Tuning a nanobody against a Paenibacillus carrier domain

The surface this nanobody covers is a mostly helical patch on a carrier domain-containing protein from Paenibacillus, with exposed hydrophobic side chains flanked by charged ones. All structures and outcomes here are computed, and none is measured experimentally.

Target sequence: MNQTAMEAVIIEHVKQILPQQIEIEPTTKLLETGIDSMSFIRLVVLLEEAFNIVIEDEEILLENFTSVETIRNLIQKCLDSKQ

Starting nanobody: EVQLVESGGGLVQPGRSLTLSCAASGFTSSGNATGWYRQAPGKQRELVAAIYLSRTLYADSVKGRFTISRDNAKNSIYLQMNSLRPEDTALYYCAAEIMAENKRYWGQGTQVTVSS

Folding the sequences together gives this model.
């Protein structure tokens, strides 16, 4: 799956935790969109299911969910380690 | 009906440990996102740790020092705070997001003060 396709899937799941319908770019700072910090734990579960990955506990930090771009890098790291 | 009651706060010296407890009632903590926030004087309330199903999320500043856990039998959430620092001084709140209602509930808070 290429970067653009991954980002599109990530954006669809981020929209499920957004407080309002807004457009999200890959570089949008997610904590500035009104998403509550605790809602990111729900996003972790959604992304693990969508990409069939396990995000290691050490990686589940707020700094790893700052943007769609940052999330894509984390997911790619998880996918690479499966091989 | 939904209630969150925190306990375990207090005054401790830097480097010491403290365990916060949150007794939940009116909902099942295991099926909902729950966690701890804190607010220091003059600062915004910030997430410390959250737990949902088997997953945990931590603020960068507490990772490796704090551990969130849940006891399903007691319907309670805990925060084990190790290696406490003066900057951990804050009013700590238990919070729950009831997914079926898309609604957030808060406890009254318990004060943690870390000082020499």
């Amino acid at each position: 799956m290429n970067q653009t396709a991954m980002e599109a899937v990530i954006i669809e799941h981020v929209k499920q935790i957004l407080p309002q319908q807004i457009e999200i770019e890959p570089t949008t700072k997610l904590l500035e969109t009104g998403i509550d910090s605790m809602s990111f734990i729900r996003l972790v579960v959604l992304l693990e299911e969508a990409f069939n990955i396990v995000i290691e506990d050490e990686e589940i930090l707020l700094e790893n969910f700052t943007s769609v771009e940052t999330i894509r890098n984390l997911i790619q790291k998880c996918l690479d380690s499966k091989q | 009906e939904v209630q969150l009651v925190e306990s375990g706060g207090g005054l401790v010296q830097p480097g010491r440990s403290l365990t916060l407890s949150c007794a939940a009632s009116g909902f099942t903590s295991s099926g909902n996102a729950t966690g701890w926030y804190r607010q220091a004087p003059g600062k915004q309330r910030e997430l410390v740790a959250a737990i949902y199903l088997s997953r945990t999320l931590y603020a960068d500043s507490v990772k490796g020092r704090f551990t969130i856990s849940r006891d399903n039998a007691k319907n309670s959430i805990y925060l084990q705070m190790n290696s406490l620092r003066p900057e951990d001084t804050a009013l700590y709140y238990c919070a729950a997001e009831i997914m079926a209602e898309n609604k957030r509930y808060w406890g009254q808070g318990t004060q943690v003060t870390v000082s020499s």

Numbering is sequential along each chain and follows no antibody scheme. At the start, the binder's framework residues Tyr37 and Leu47 rest on target Met38, while CDR2 covers target Ile41, Val45 and the stretch from Ile60 to Leu62. In CDR3, Glu97 and Arg104 form salt bridges with target Arg42 and Asp36, respectively. Each candidate is built on, and compared with, the best design so far, called the baseline.

Y52F+A59W, both in CDR2, scores below the baseline. Phe52 keeps the tyrosine's contacts with target Ile41, Arg42 and Val45, and position 59 makes no lasting contact either way. Elsewhere, binder Tyr37 loses its hydrogen bond to the target's Met38 backbone, but either swap could be responsible.

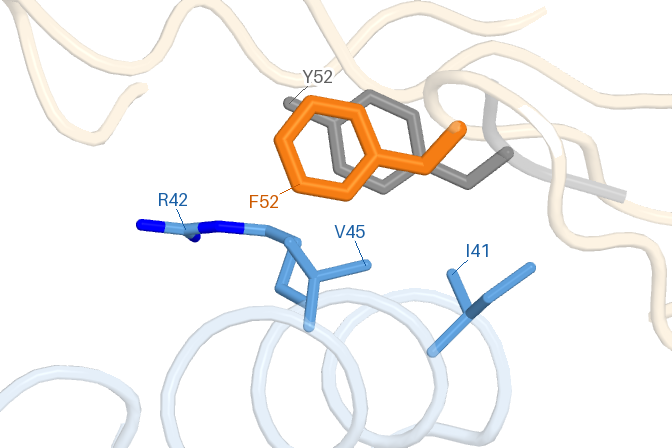
Y52F beside target Ile41, Arg42 and Val45, with the old side chain gray, the new one orange and target residues blue. These views use one predicted model apiece and draw its polar contacts as dashes; some don't hold up in repeat predictions, and the text doesn't count them.

R55K, in CDR2, is expected to enhance affinity and joins the baseline. Like arginine, lysine forms a salt bridge with target Glu48 and a hydrogen bond to the backbone of target Ile55. It stays on target Ile41 while its other packing shifts from Val45 and Glu48 to Val44 and Ile60, suggesting that the slimmer cation fits better.

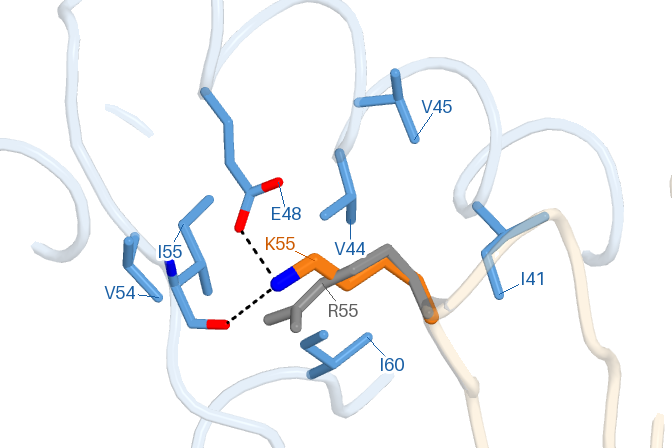
R55K among target Ile41, Val44, Val45, Glu48, Ile55 and Ile60.

With A33S+L53H, the modelled interaction gets much weaker. In CDR1, Ser33 gains a hydrogen bond to the backbone of target Met38, but binder Tyr37 loses its own. In CDR2, His53 only grazes target Val45, where leucine packs. Trading hydrogen bonds while giving up hydrophobic contact may explain the pair's result.

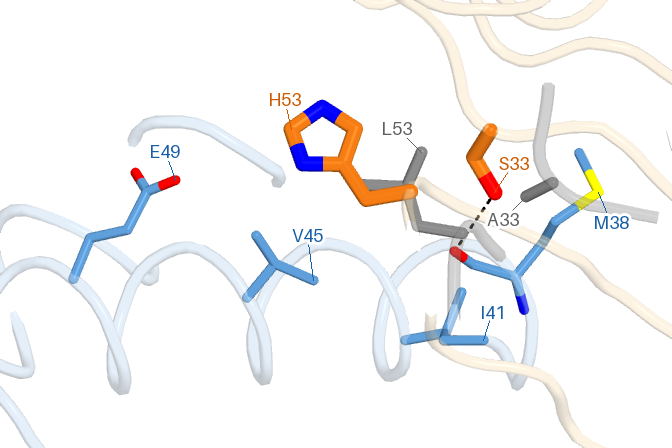
A33S+L53H near target Met38, Ile41 and Val45.

T28A, in CDR1, scores far below the baseline. Neither threonine nor alanine holds a contact with the target, and the only difference elsewhere is that binder Ala33 now meets target Arg42. The contacts do not explain this drop.

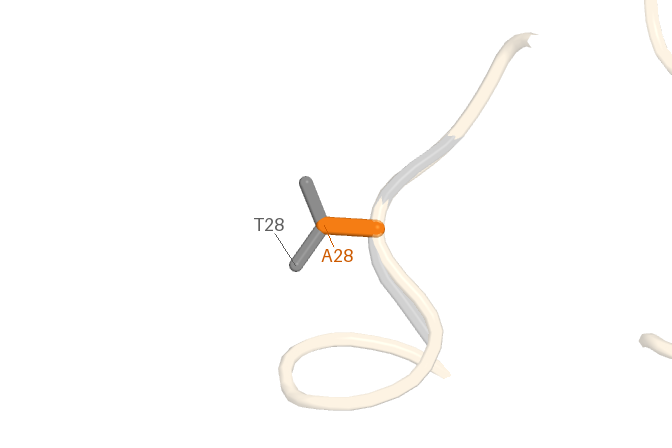
T28A, with the old binder laid onto the new pose and no target residue close enough to draw.

A33R+E97D is expected to reduce affinity sharply, and the model cannot place this candidate reliably. A bulky cation replaces a small CDR1 residue beside target Met38 and Ile41. The second swap shortens the CDR3 acid that reaches target Ser39 and Arg42. Crowding, lost reach or both could be at work.

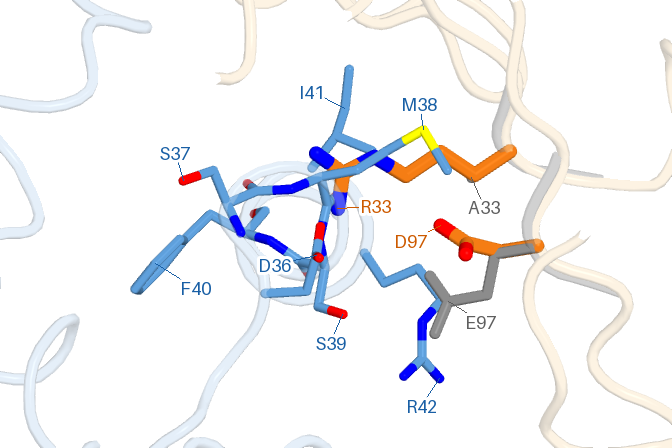
A33R+E97D laid onto the earlier pose, near target Met38, Ser39, Ile41 and Arg42.

The CDR2 pair Y52L+L57H also scores far below the baseline, with no dependable binding geometry. In the baseline, Tyr52 covers target Ile41, Arg42 and Val45, while Leu57 nestles among target Phe40, Ile41, Ile60, Leu61 and Leu62. Losing the tyrosine ring and adding a polar one at 57 may disturb both patches.

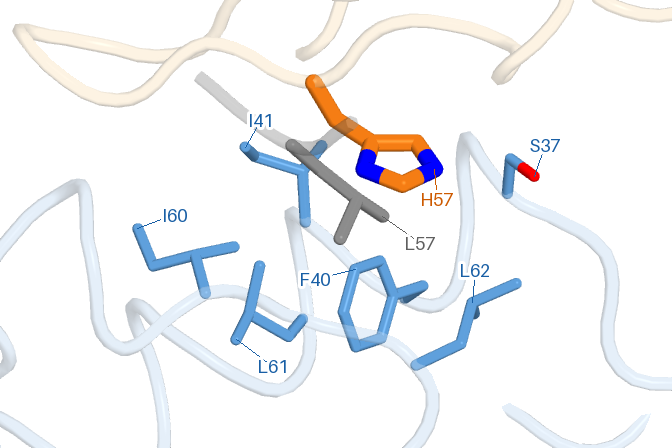
L57H among target Phe40, Ile41, Ile60, Leu61 and Leu62.

A50M makes the modelled interaction much weaker and leaves the complex uncertain. This CDR2 alanine sits directly against target Met38. Methionine is also hydrophobic, so the likely problem is a lack of room for its longer side chain.

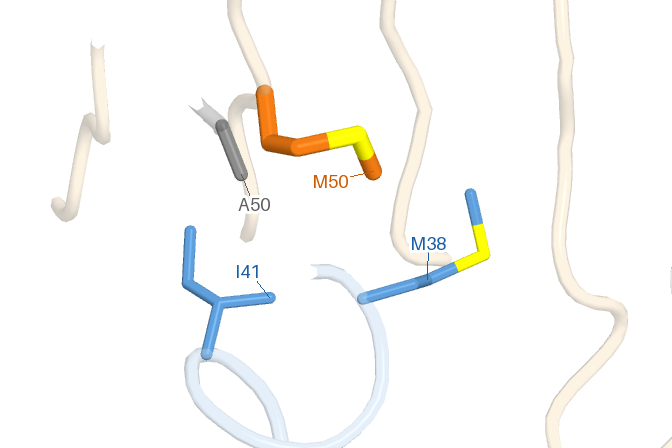
A50M next to target Met38 and Ile41.

For G35N, in CDR1, the expected reduction in affinity is large, and no trustworthy arrangement emerges. Glycine only brushes target Met38, but having no side chain, it may leave space that the methionine needs. A residue with little contact can still matter.

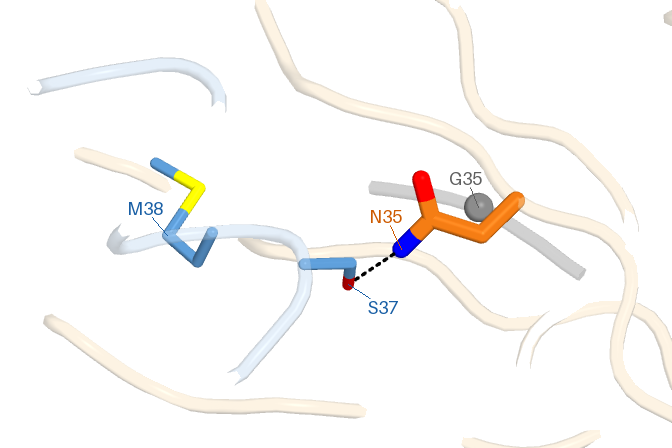
G35N beside target Ser37 and Met38.

L57T scores far below the baseline, and its position on the target is unresolved. Threonine is shorter than leucine and carries a hydroxyl, so it probably cannot fill the hydrophobic hollow around target Phe40, Ile41 and Ile60. This single swap shows that position 57 is sensitive by itself.

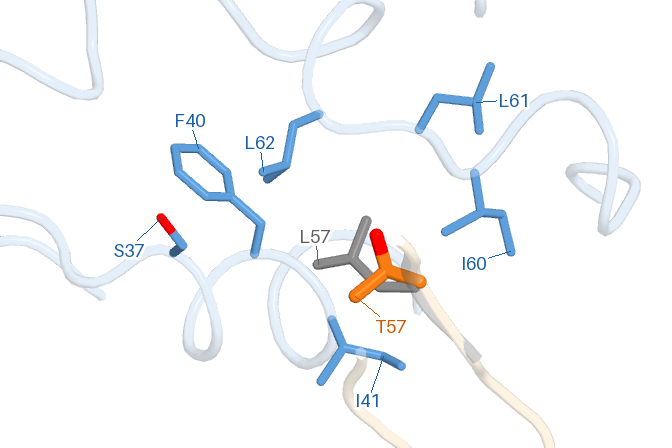
L57T laid onto the earlier pose, among target Phe40, Ile41, Ile60, Leu61 and Leu62.

K55I is expected to reduce affinity greatly, and the prediction settles on no clear complex. Isoleucine's side chain can supply neither the salt bridge to target Glu48 nor the hydrogen bond to the target's Ile55 backbone. Hydrophobic character alone seems insufficient here.

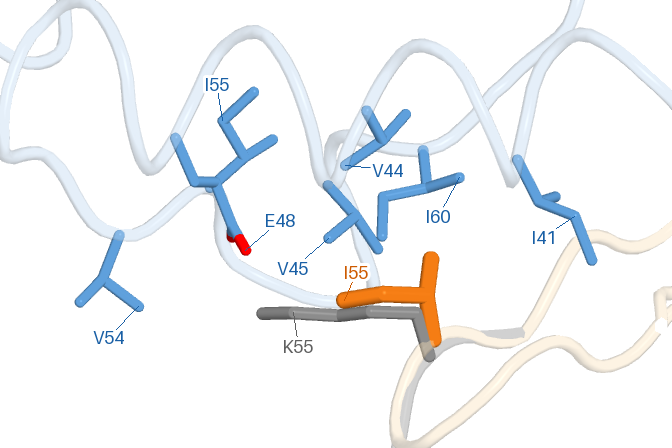
K55I near target Ile41, Val44, Glu48, Ile55 and Ile60.

With L57R, the modelled interaction again gets far weaker, and the binder's placement is doubtful. Arginine has ample length, but it would bring a charge into the nonpolar cluster that leucine occupies. Stripping water from that charge is probably costly.

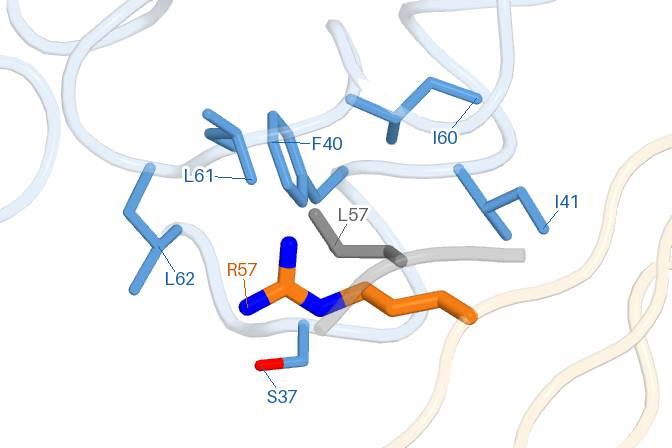
L57R among target Phe40, Ile41, Ile60, Leu61 and Leu62.

T56I, in CDR2, scores below the baseline. Both side chains only skim target Ile41 and Ile60, so the added hydrophobicity buys no packing. Meanwhile binder Ala50 loses contact with target Met38, which may reflect a small shift in the fit.

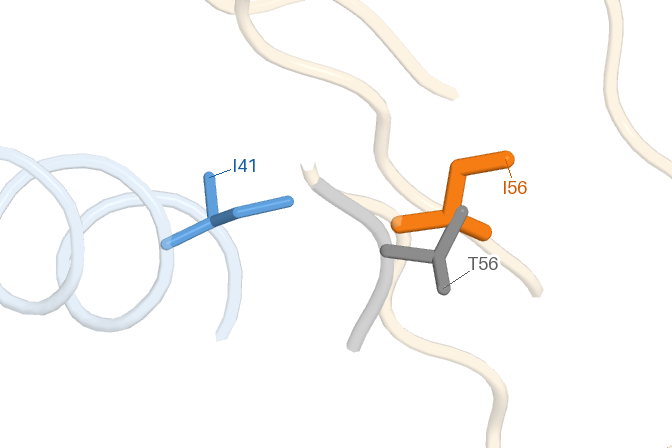
T56I beside target Ile41.

A33P strengthens the modelled interaction and is carried forward with R55K. Alanine makes only glancing contact with target Met38 and Ile41, whereas proline packs against target Arg42, although binder Lys55 lets go of target Ile60. The compact ring may fill a small gap, and its restricted backbone may also steady CDR1.

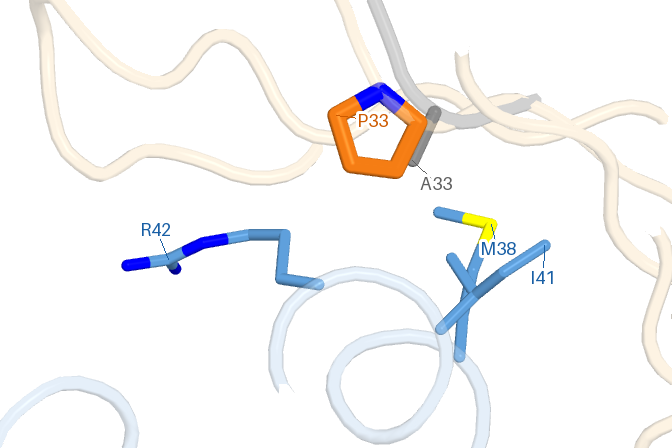
A33P near target Met38, Ile41 and Arg42.

I51F+L57N, both in CDR2, scores far below this new baseline and yields no reliable pose. One swap enlarges a residue that scarcely reaches target Ile41, and the other puts a polar amide in leucine's hydrophobic site. The result fits the earlier swaps at 57, though Phe51 may contribute.

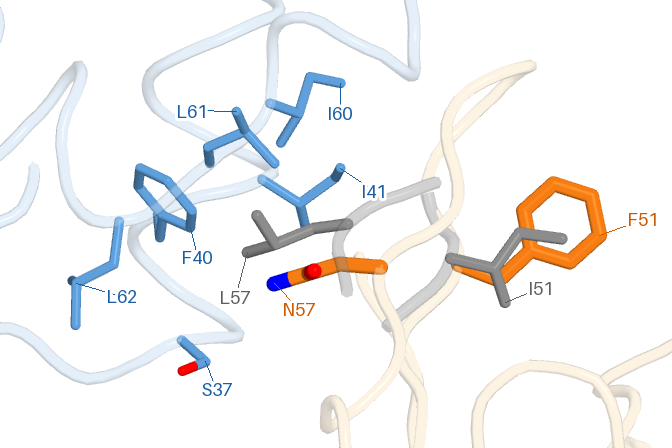
I51F+L57N near target Phe40, Ile41, Ile60, Leu61 and Leu62.

Y58F+R104M is expected to enhance affinity, and both swaps enter the baseline. In CDR2, Phe58 keeps a backbone-to-backbone hydrogen bond with target Leu62 and adds one with target Ile60. In CDR3, Met104 still lies against target Asp36 and Met38 but gives up arginine's salt bridge. Binder Tyr37 also loses its hydrogen bond to that aspartate, and binder Ala50 its packing on target Met38. Better backbone pairing and a nonpolar neighbour for Met38 may outweigh these losses, but neither swap can be credited alone.

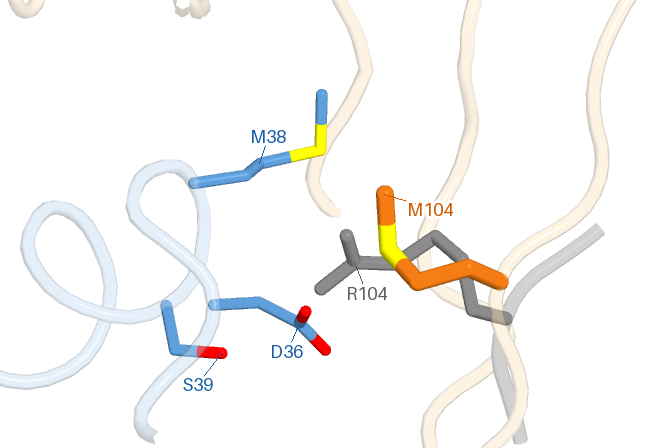
R104M beside target Asp36, Met38 and Ser39.

Under K55N, the modelled interaction gets weaker. Asparagine packs against target Ile41 and Ile60 but lacks lysine's links to target Glu48 and the Ile55 backbone. Together with K55I, this suggests that the site favors a long, positively charged side chain.

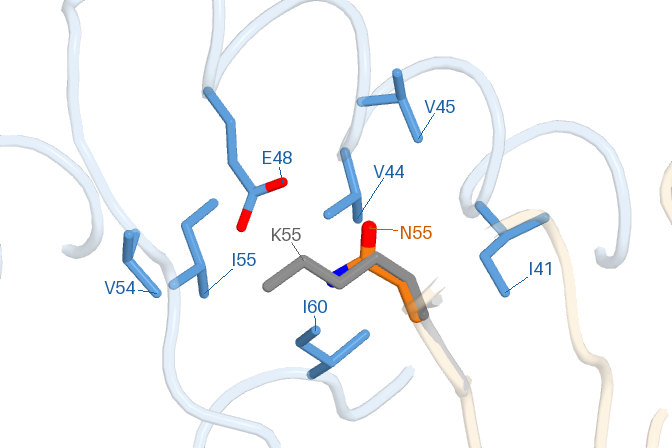
K55N near target Ile41, Glu48, Ile55 and Ile60.

Y52I+L57M scores far below the baseline. Ile52 keeps target Ile41 but no longer reaches Arg42 or Val45, and Met57 loses target Leu61. Binder Leu53 also leaves target Val45, and binder Phe58 loses its backbone bond to target Ile60. Both replacements are hydrophobic, so shape seems to matter, though their shares cannot be separated.

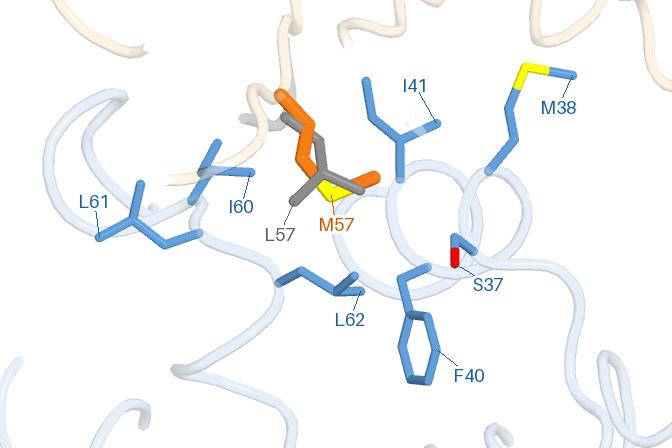
L57M among target Phe40, Ile41, Ile60 and Leu61.

A96I, in CDR3, is expected to reduce affinity. Like alanine, isoleucine hardly meets target Met38, while binder Ala50 regains contact with that residue. The contacts offer no clear reason for the decline.

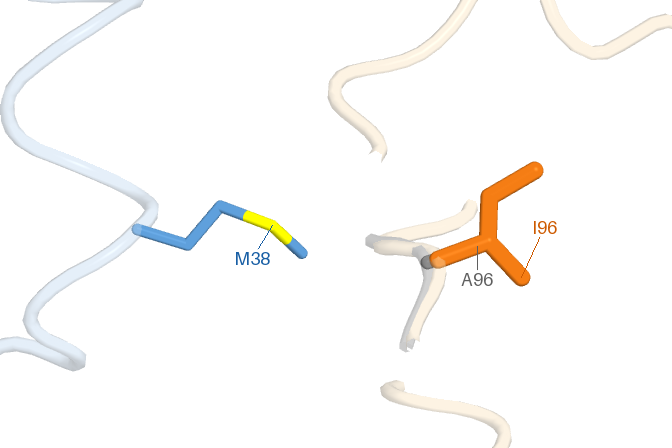
A96I beside target Met38.

The best design overall is A33P+R55K+Y58F+R104M, which scores far above the start and has a confidently predicted interface.

Final sequence: EVQLVESGGGLVQPGRSLTLSCAASGFTSSGNPTGWYRQAPGKQRELVAAIYLSKTLFADSVKGRFTISRDNAKNSIYLQMNSLRPEDTALYYCAAEIMAENKMYWGQGTQVTVSS

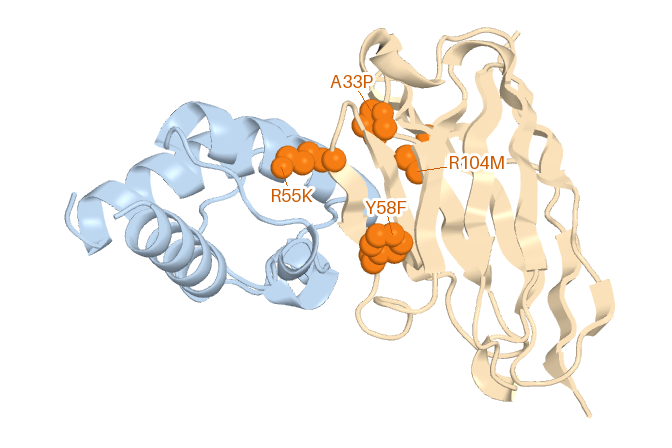
The whole final complex, with the target pale blue, the binder pale orange and the side chains that differ from the start as orange spheres.

The predictions favor a binder that covers this target's hydrophobic patch with closely fitting side chains. Binder Tyr37, Leu47 and Met104 surround target Met38, and compact Pro33 meets target Met38, Ile41 and Arg42. Aromatic Tyr52 and aliphatic Leu53 cover target Val45, while Leu57 fills the site formed by target Phe40, Ile41, Ile60 and Leu61. Around this core, the favored design pairs Lys55 with target Glu48, Glu97 with target Ser39 and Arg42, and the Phe58 backbone with target Ile60 and Leu62. A salt bridge to target Asp36 appears dispensable.

On the binder, the predictions argue against polar or charged residues at 57, losing the positive charge at 55, and added bulk at 35, 50, 56 or 96. They also favor keeping Thr28, for reasons the contacts do not reveal. Keeping Tyr52, Leu53 and Glu97 looks prudent too, although that evidence comes only from paired swaps.